# Substitutions in a minibinder against a DUF306 domain-containing protein

The target was a DUF306 domain-containing protein from Rhodobacterales.

Target sequence: MLRVVLITSLLLPSACTGDETLSAYGAAGTEWQLQSIDGSAFAAKAILTFPEPGKIAGQAPCNRFLGSQTAPYPWFETGPLAVTRMACPELEAEDAFLKALQKMTLAEVSGDVLILSNEAGREMLFKAGG

Starting binder sequence: GEYEKYAARISEKLVEKFLRRQIEHLEEMRAAKEEYERGGMTEEERREVESVRRRSRFLKERLPYITARLDSEEIEELKREFVEAFDEL

A model of the two together, with the target as the first chain:
Amino acid sequence: MLRVVLITSLLLPSACTGDETLSAYGAAGTEWQLQSIDGSAFAAKAILTFPEPGKIAGQAPCNRFLGSQTAPYPWFETGPLAVTRMACPELEAEDAFLKALQKMTLAEVSGDVLILSNEAGREMLFKAGG
Amino acid sequence: GEYEKYAARISEKLVEKFLRRQIEHLEEMRAAKEEYERGGMTEEERREVESVRRRSRFLKERLPYITARLDSEEIEELKREFVEAFDEL
Repeated sequence: MLRVVLITSLLLPSACTGDETLSAYGAAGTEWQLQSIDGSAFAAKAILTFPEPGKIAGQAPCNRFLGSQTAPYPWFETGPLAVTRMACPELEAEDAFLKALQKMTLAEVSGDVLILSNEAGREMLFKAGG
Repeated sequence: GEYEKYAARISEKLVEKFLRRQIEHLEEMRAAKEEYERGGMTEEERREVESVRRRSRFLKERLPYITARLDSEEIEELKREFVEAFDEL
């Protein structure tokens, strides 16, 4: 029974190839700049990134944030977000951004466009930064 | 496993909207590819087509999981249209 542990460790490289998240399908290595929420232009700056498999991070209008995103593509689901606590004039826009982000359940990447959406008909459109 | 959790949480309307956009993207890329070929496809244009093909292939492999709980006539037709659009690229 205890020998199974050693065999399992030798198999880990094969089992660890499973980045099935959005980061494996075109989102990694890009700063995604929020363009609109529900078709309305977003008036502040918000940047979304996928810095490593299973992670989501970025710059909201006032604060940086970090969390988990482990849903397999094309599904999308954030875990709890850790957010810095800076006050700035755009806190209302930041609240709208972070609340919308945490409600998204589907993602699609098409060239330099990332669209997040959900069952309530909410949509967030991002463009690749460069 | 993990995919069943997500498949149970997605509606037919959301999947339909998603698949229609993916089909449109593939058809637009196919039309662009035809234009590129007429002008002598540049390396940048070639990479663009290959990038779309690669991402769409990954999505095609995920279709059984995305639609696992959906069996409507509309969804089955969209799945066929997606595969046809992908194969034509």

All structures and effects on binding were computational predictions, and none was measured.

## Round 1: p.Ser11His

The binder substitution p.Ser11His was predicted to impair binding, so the starting design remained the reference, the best design so far. Binder loop residue Ser11 had hydrogen-bonded to target Glu119 through its backbone and side chain. The variant could not be placed reliably on the target, perhaps because an imidazole ring was too bulky for this close approach.

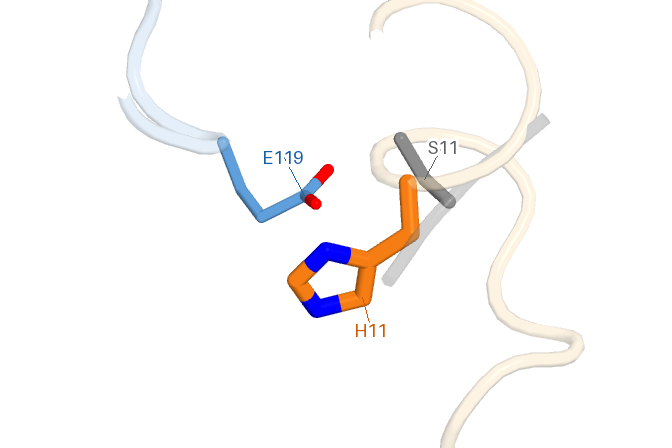
p.Ser11His overlaid on the reference pose, with the old side chain in gray, the new one in orange and target Glu119 in blue. Dashes in these pictures mark polar contacts in a single prediction; some don't hold up in repeat predictions, and the text doesn't count them.

## Round 2: p.Tyr3Arg + p.Phe18Val

Computed binding went down with p.Tyr3Arg + p.Phe18Val, and the pair was dropped. Binder loop residue Tyr3 had hydrogen-bonded to target Glu20 and lain against Pro72 and Trp75. Phe18, in binder helix 1, had covered target Pro74, Leu106 and Glu108. Lost aromatic surface was a plausible cause, but no dependable complex emerged and neither change was isolated.

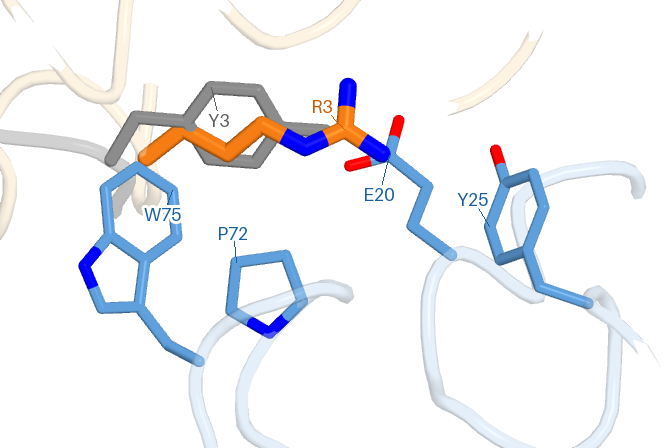
p.Tyr3Arg overlaid on the reference pose, with target Glu20, Tyr25, Pro72 and Trp75.

## Round 3: p.Tyr3Trp + p.Phe18Tyr

The variant p.Tyr3Trp + p.Phe18Tyr was predicted to bind more weakly and was discarded. Both binder positions stayed aromatic, yet the binding mode became uncertain. Ring size or polarity therefore appeared to matter at one or both sites.

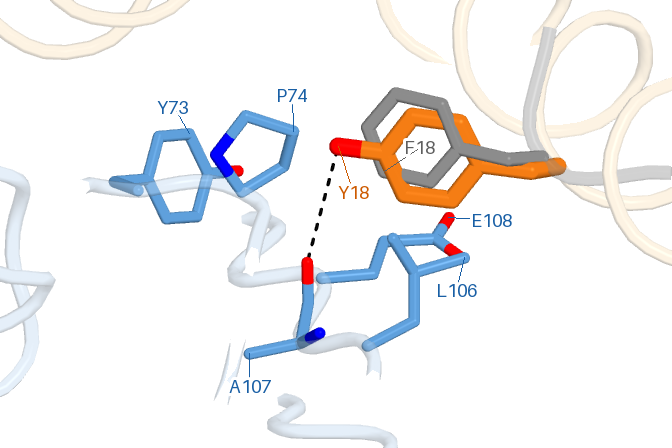
p.Phe18Tyr with target Tyr73, Pro74, Leu106, Ala107 and Glu108.

## Round 4: p.Leu59Tyr + p.Ile66Val

The predicted effect of p.Leu59Tyr + p.Ile66Val was negative, and the reference stood. In binder helix 2, Leu59 had only grazed target Tyr73 and Pro74, whereas Ile66 had rested on target Pro74 and Trp75. Tyrosine may have crowded the interface, or valine left a gap, but the modelled complex was too uncertain to tell.

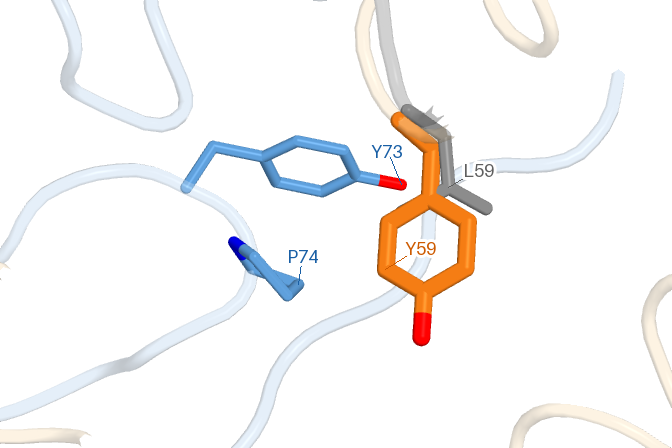
p.Leu59Tyr overlaid on the reference pose, with target Tyr73 and Pro74.

## Round 5: p.Phe18Tyr

On its own, p.Phe18Tyr was predicted to impair binding and was not kept. One added hydroxyl sufficed to leave the binder without a well-defined placement. The largely nonpolar patch at target Pro74 and Leu106 probably lacked room or a hydrogen-bond partner for it. This change could also account for round 3, leaving the effect of binder Trp3 unknown.

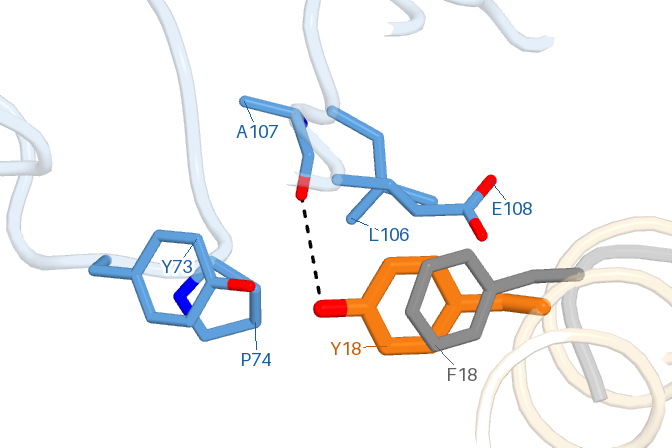
The single substitution p.Phe18Tyr with target Tyr73, Pro74, Leu106, Ala107 and Glu108.

## Round 6: p.Arg9His

Computed binding was essentially unchanged by p.Arg9His, and the reference was retained. Binder loop residue Arg9 had formed a salt bridge with target Glu77, while histidine merely brushed target Glu119. Binder Tyr6 also lost its hydrogen bond to Glu77, and binder Ile10 gained packing against target Trp75. The salt bridge seemed dispensable, or its loss was offset.

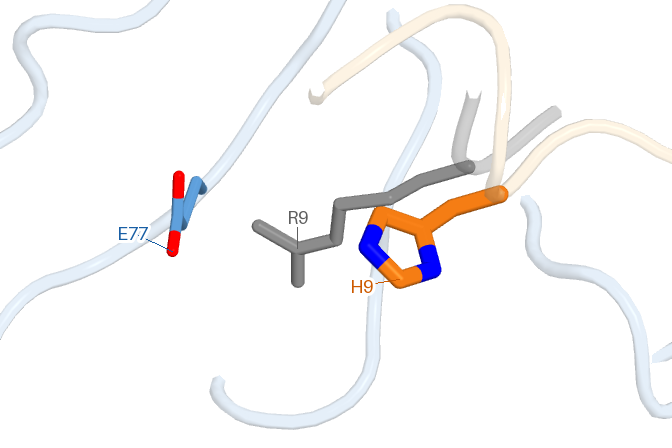
p.Arg9His with target Glu77.

## Round 7: p.Ala7Tyr

The predicted effect of p.Ala7Tyr was neutral, and it was not adopted. In the binder loop, tyrosine packed against target Trp75, which alanine had scarcely reached, and binder Ile10 did likewise. However, binder Arg9 lost its salt bridge, Ser11 lost a hydrogen bond to target Glu119, and binder Glu2 approached the like-charged target Glu20. Gains and losses may have cancelled.

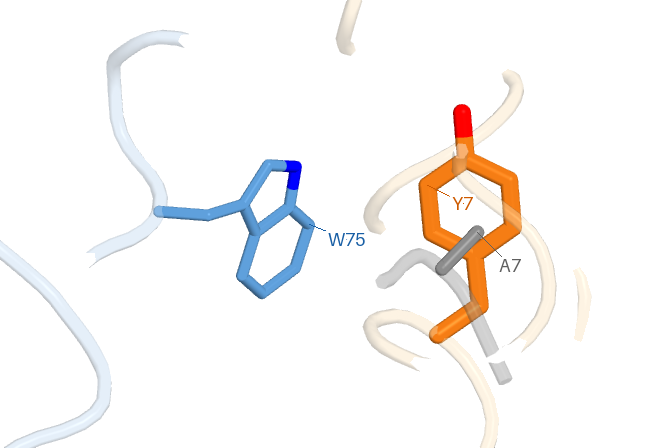
p.Ala7Tyr with target Trp75.

## Round 8: p.Arg9Gly + p.Ile66Ser

With p.Arg9Gly + p.Ile66Ser, the design was predicted to bind more weakly and was set aside. No reliable complex was obtained. Given round 6, the missing salt bridge alone was an unlikely cause. Glycine may have loosened the binder loop, or serine may have given up hydrophobic contact with target Pro74 and Trp75.

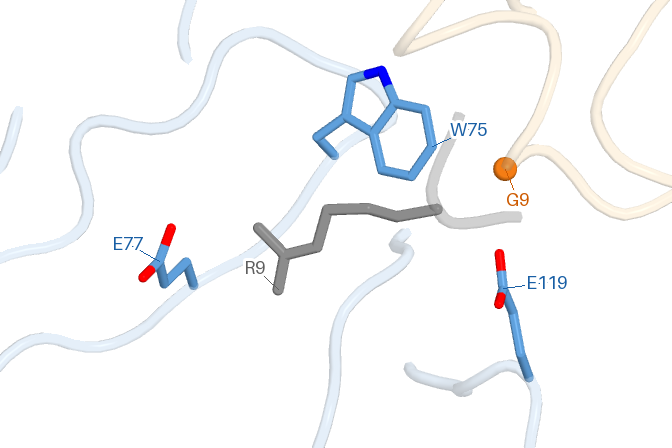
p.Arg9Gly with target Trp75, Glu77 and Glu119.

## Round 9: p.Leu14Pro

Computed binding fell with p.Leu14Pro, which was rejected. Leu14, in binder helix 1, had sat against target Leu106, Asn118 and Glu119, whereas the variant had no clear binding mode. Proline lacks a backbone amide hydrogen and may have distorted the helix while also removing that packing.

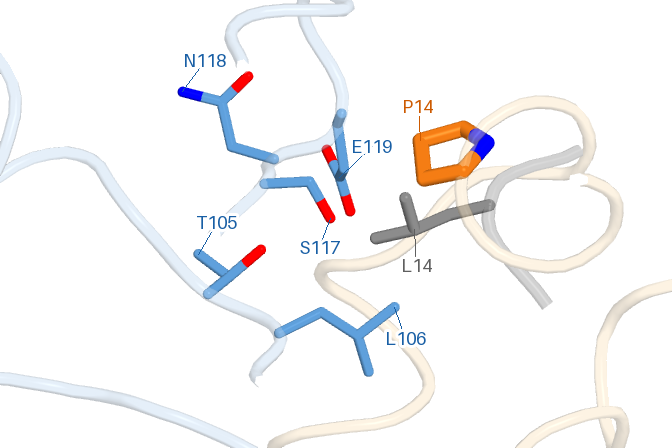
p.Leu14Pro with target Thr105, Leu106, Ser117, Asn118 and Glu119.

## Round 10: p.Ile10Lys

The substitution p.Ile10Lys was predicted to impair binding, leaving the reference unchanged. Binder loop residue Ile10 had leaned on target Leu106. The variant's contacts could not be assigned, but a charged amine was plausibly costly beside this hydrophobic side chain.

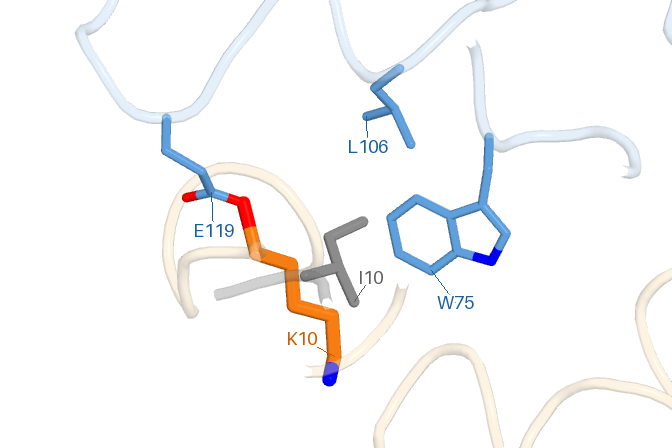
p.Ile10Lys with target Trp75, Leu106 and Glu119.

## Round 11: p.Leu14Gln

The p.Leu14Gln variant was predicted to bind far more tightly and became the reference. Glutamine preserved packing against target Leu106 and Asn118 and added hydrogen bonds to target Thr105 and to the side chain and backbone of Ser117. Its amide probably satisfied polar groups on these strands that leucine could only cover.

The binder loop also adjusted. Arg9 gained packing and a backbone hydrogen bond with target Thr105, and Ser11 traded its backbone hydrogen bond to target Glu119 for packing. Binder Tyr3 and Tyr6 lost their hydrogen bonds to target Glu20 and Glu77, respectively.

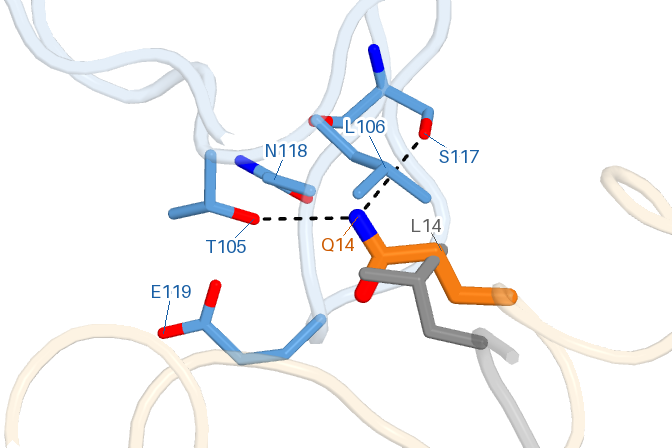
p.Leu14Gln with target Thr105, Leu106, Ser117, Asn118 and Glu119.

## Round 12: p.Gln14His

The predicted effect of p.Gln14His was strongly negative, so glutamine stayed. The binder could no longer be positioned with confidence. Although histidine can form hydrogen bonds, its rigid ring presumably could not meet target Thr105 and Ser117 as the flexible glutamine had.

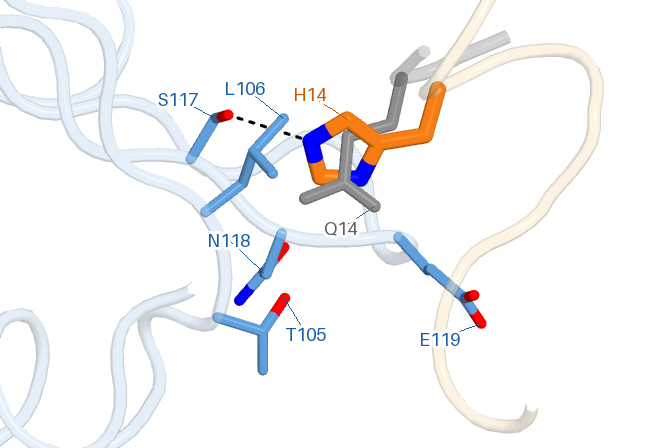
p.Gln14His with target Thr105, Leu106, Ser117, Asn118 and Glu119.

## Round 13: p.Phe18Asp

Computed binding dropped sharply with p.Phe18Asp, and the reference was kept. No trustworthy arrangement of the chains resulted. Aspartate removed the ring covering target Pro74 and Leu106 and would have brought a negative charge near target Glu108, both likely penalties.

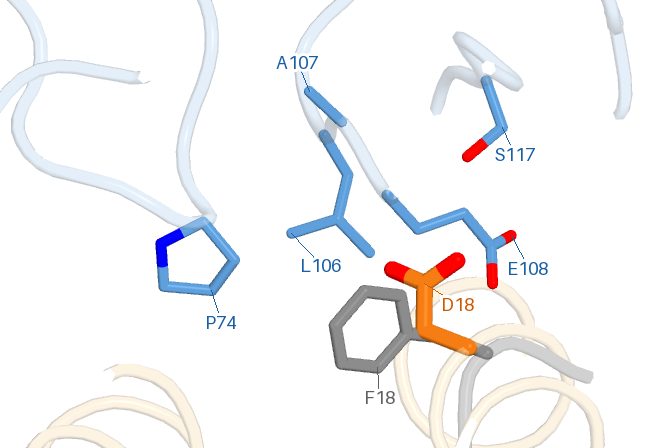
p.Phe18Asp overlaid on the reference pose, with target Pro74, Leu106, Ala107, Glu108 and Ser117.

## Round 14: p.Gln14Ser

The substitution p.Gln14Ser was predicted to impair binding severely and was discarded. The complex became ill-defined. Serine, though polar, was probably too short to bridge target Thr105 and Ser117 or to pack against Leu106.

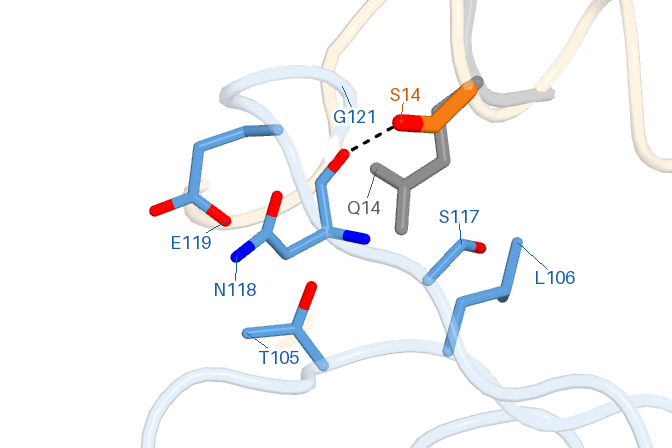
p.Gln14Ser with target Thr105, Leu106, Ser117, Asn118, Glu119 and Gly121.

## Round 15: p.Glu2Pro + p.Ile10Gln

Together, p.Glu2Pro + p.Ile10Gln were predicted to improve binding, and both entered the reference. Binder loop position 2 made no persistent target contact before or after. Ile10 had by now only skimmed the target, whereas Gln10 hydrogen-bonded to target Trp75.

Binder Ser11 gained a hydrogen bond to the backbone of target Glu119, and binder Arg62 settled against Trp75. Binder Phe58 and Tyr65 lost packing with target Tyr73 and Leu12, respectively. A neutral amide may have suited position 10 where charged lysine had not, but a contribution from Pro2 could not be excluded.

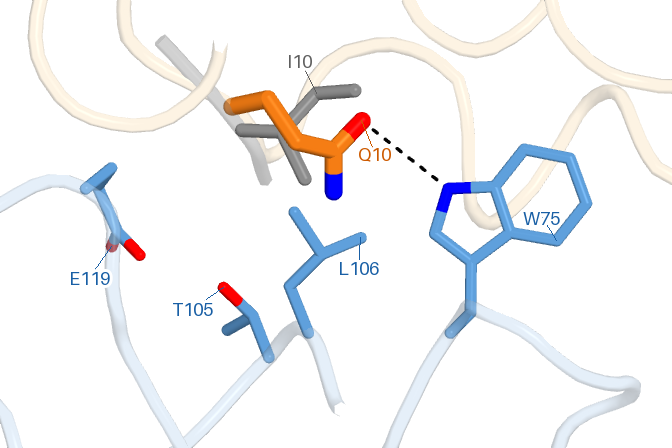
p.Ile10Gln with target Trp75, Thr105, Leu106 and Glu119.

## Round 16: p.Ser11Leu

The p.Ser11Leu variant was predicted to bind much more weakly and was dropped. Binder Ser11 had nestled against target Glu119 and hydrogen-bonded to its backbone. The binder now adopted a different pose, with Leu11 against target Tyr25 and Tyr73. As with histidine, the result suggested that the original site needed a small polar residue.

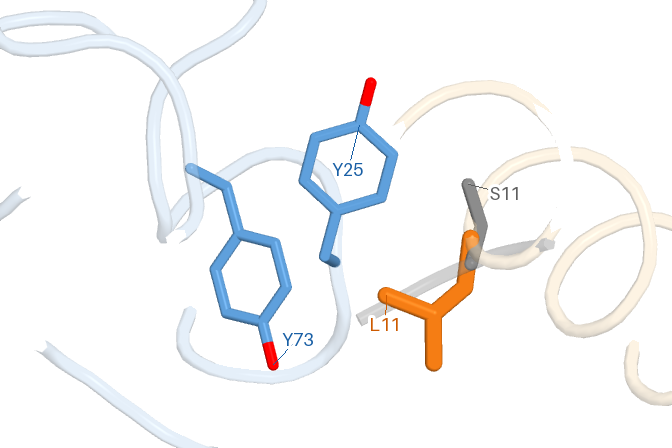
p.Ser11Leu, with the previous binder overlaid on the new pose beside target Tyr25 and Tyr73.

## Round 17: p.Phe58Ala

Computed binding went up with p.Phe58Ala, which was carried forward. In binder helix 2, alanine still contacted target Tyr25, as phenylalanine had, and binder Gln14 gained packing against target Glu119. The smaller residue may have let the binder seat more closely, although the contacts did not clearly explain the gain.

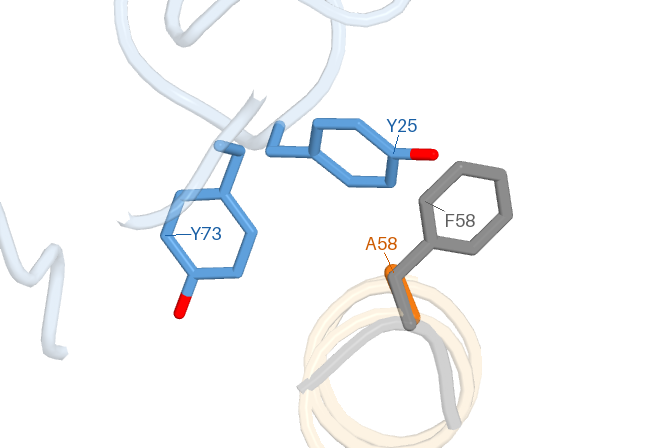
p.Phe58Ala with target Tyr25 and Tyr73.

## Round 18: p.Ser51Ala

The substitution p.Ser51Ala left predicted binding about the same and was not retained. Neither residue at this position in binder helix 2 consistently touched the target. Binder Arg55 gained a hydrogen bond to the backbone of target Tyr25 without evident benefit.

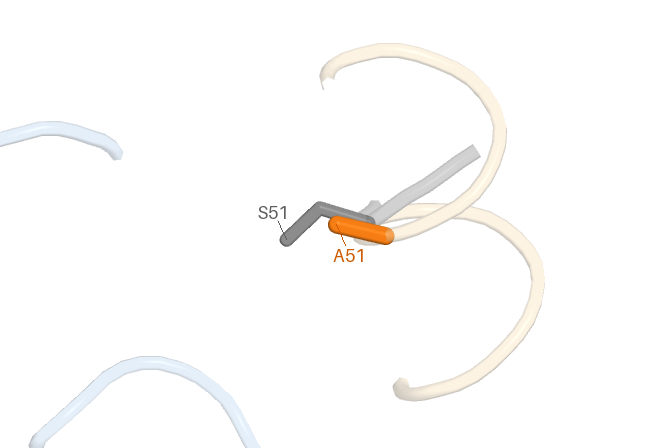
p.Ser51Ala, with no target residue near enough to be drawn.

## Final design

The best design overall came from round 17 and carried p.Glu2Pro + p.Ile10Gln + p.Leu14Gln + p.Phe58Ala. It was predicted to bind far more tightly than the start, through a confidently modelled interface.

Final binder sequence: GPYEKYAARQSEKQVEKFLRRQIEHLEEMRAAKEEYERGGMTEEERREVESVRRRSRALKERLPYITARLDSEEIEELKREFVEAFDEL

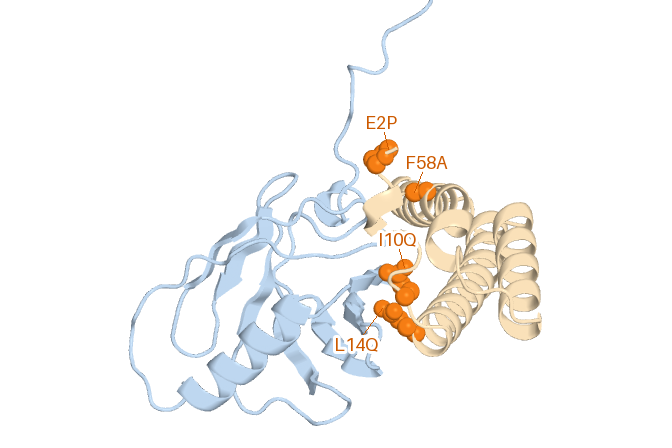
The final complex, with the target in pale blue, the binder in pale orange and the side chains that differ from the start as orange spheres.

## What the predictions favored

The predictions depended most clearly on binder positions 11, 14 and 18. They favored a small, hydrogen-bonding serine at 11 beside target Glu119, glutamine at 14 reaching target Thr105 and Ser117, and phenylalanine at 18 over target Pro74 and Leu106. Alanine was preferred to phenylalanine at 58, facing target Tyr25, and binder Gln10 was favored in combination with Pro2.

In the final model, binder Tyr3, Tyr6, Arg62, Tyr65 and Ile66 surrounded target Trp75. Binder Lys17 and Arg21 formed salt bridges with target Glu123, and Arg21 also with target Glu108. None of these binder positions was varied alone, so their requirements remained uncertain.

The predictions disfavored bulky residues at binder position 11, lysine at 10, proline, histidine or serine at 14, and a hydroxyl or negative charge at 18. Added aromatic bulk brought no computed gain where it was tried, whereas the largest gain came from a side chain whose length and polarity appeared to match the target surface.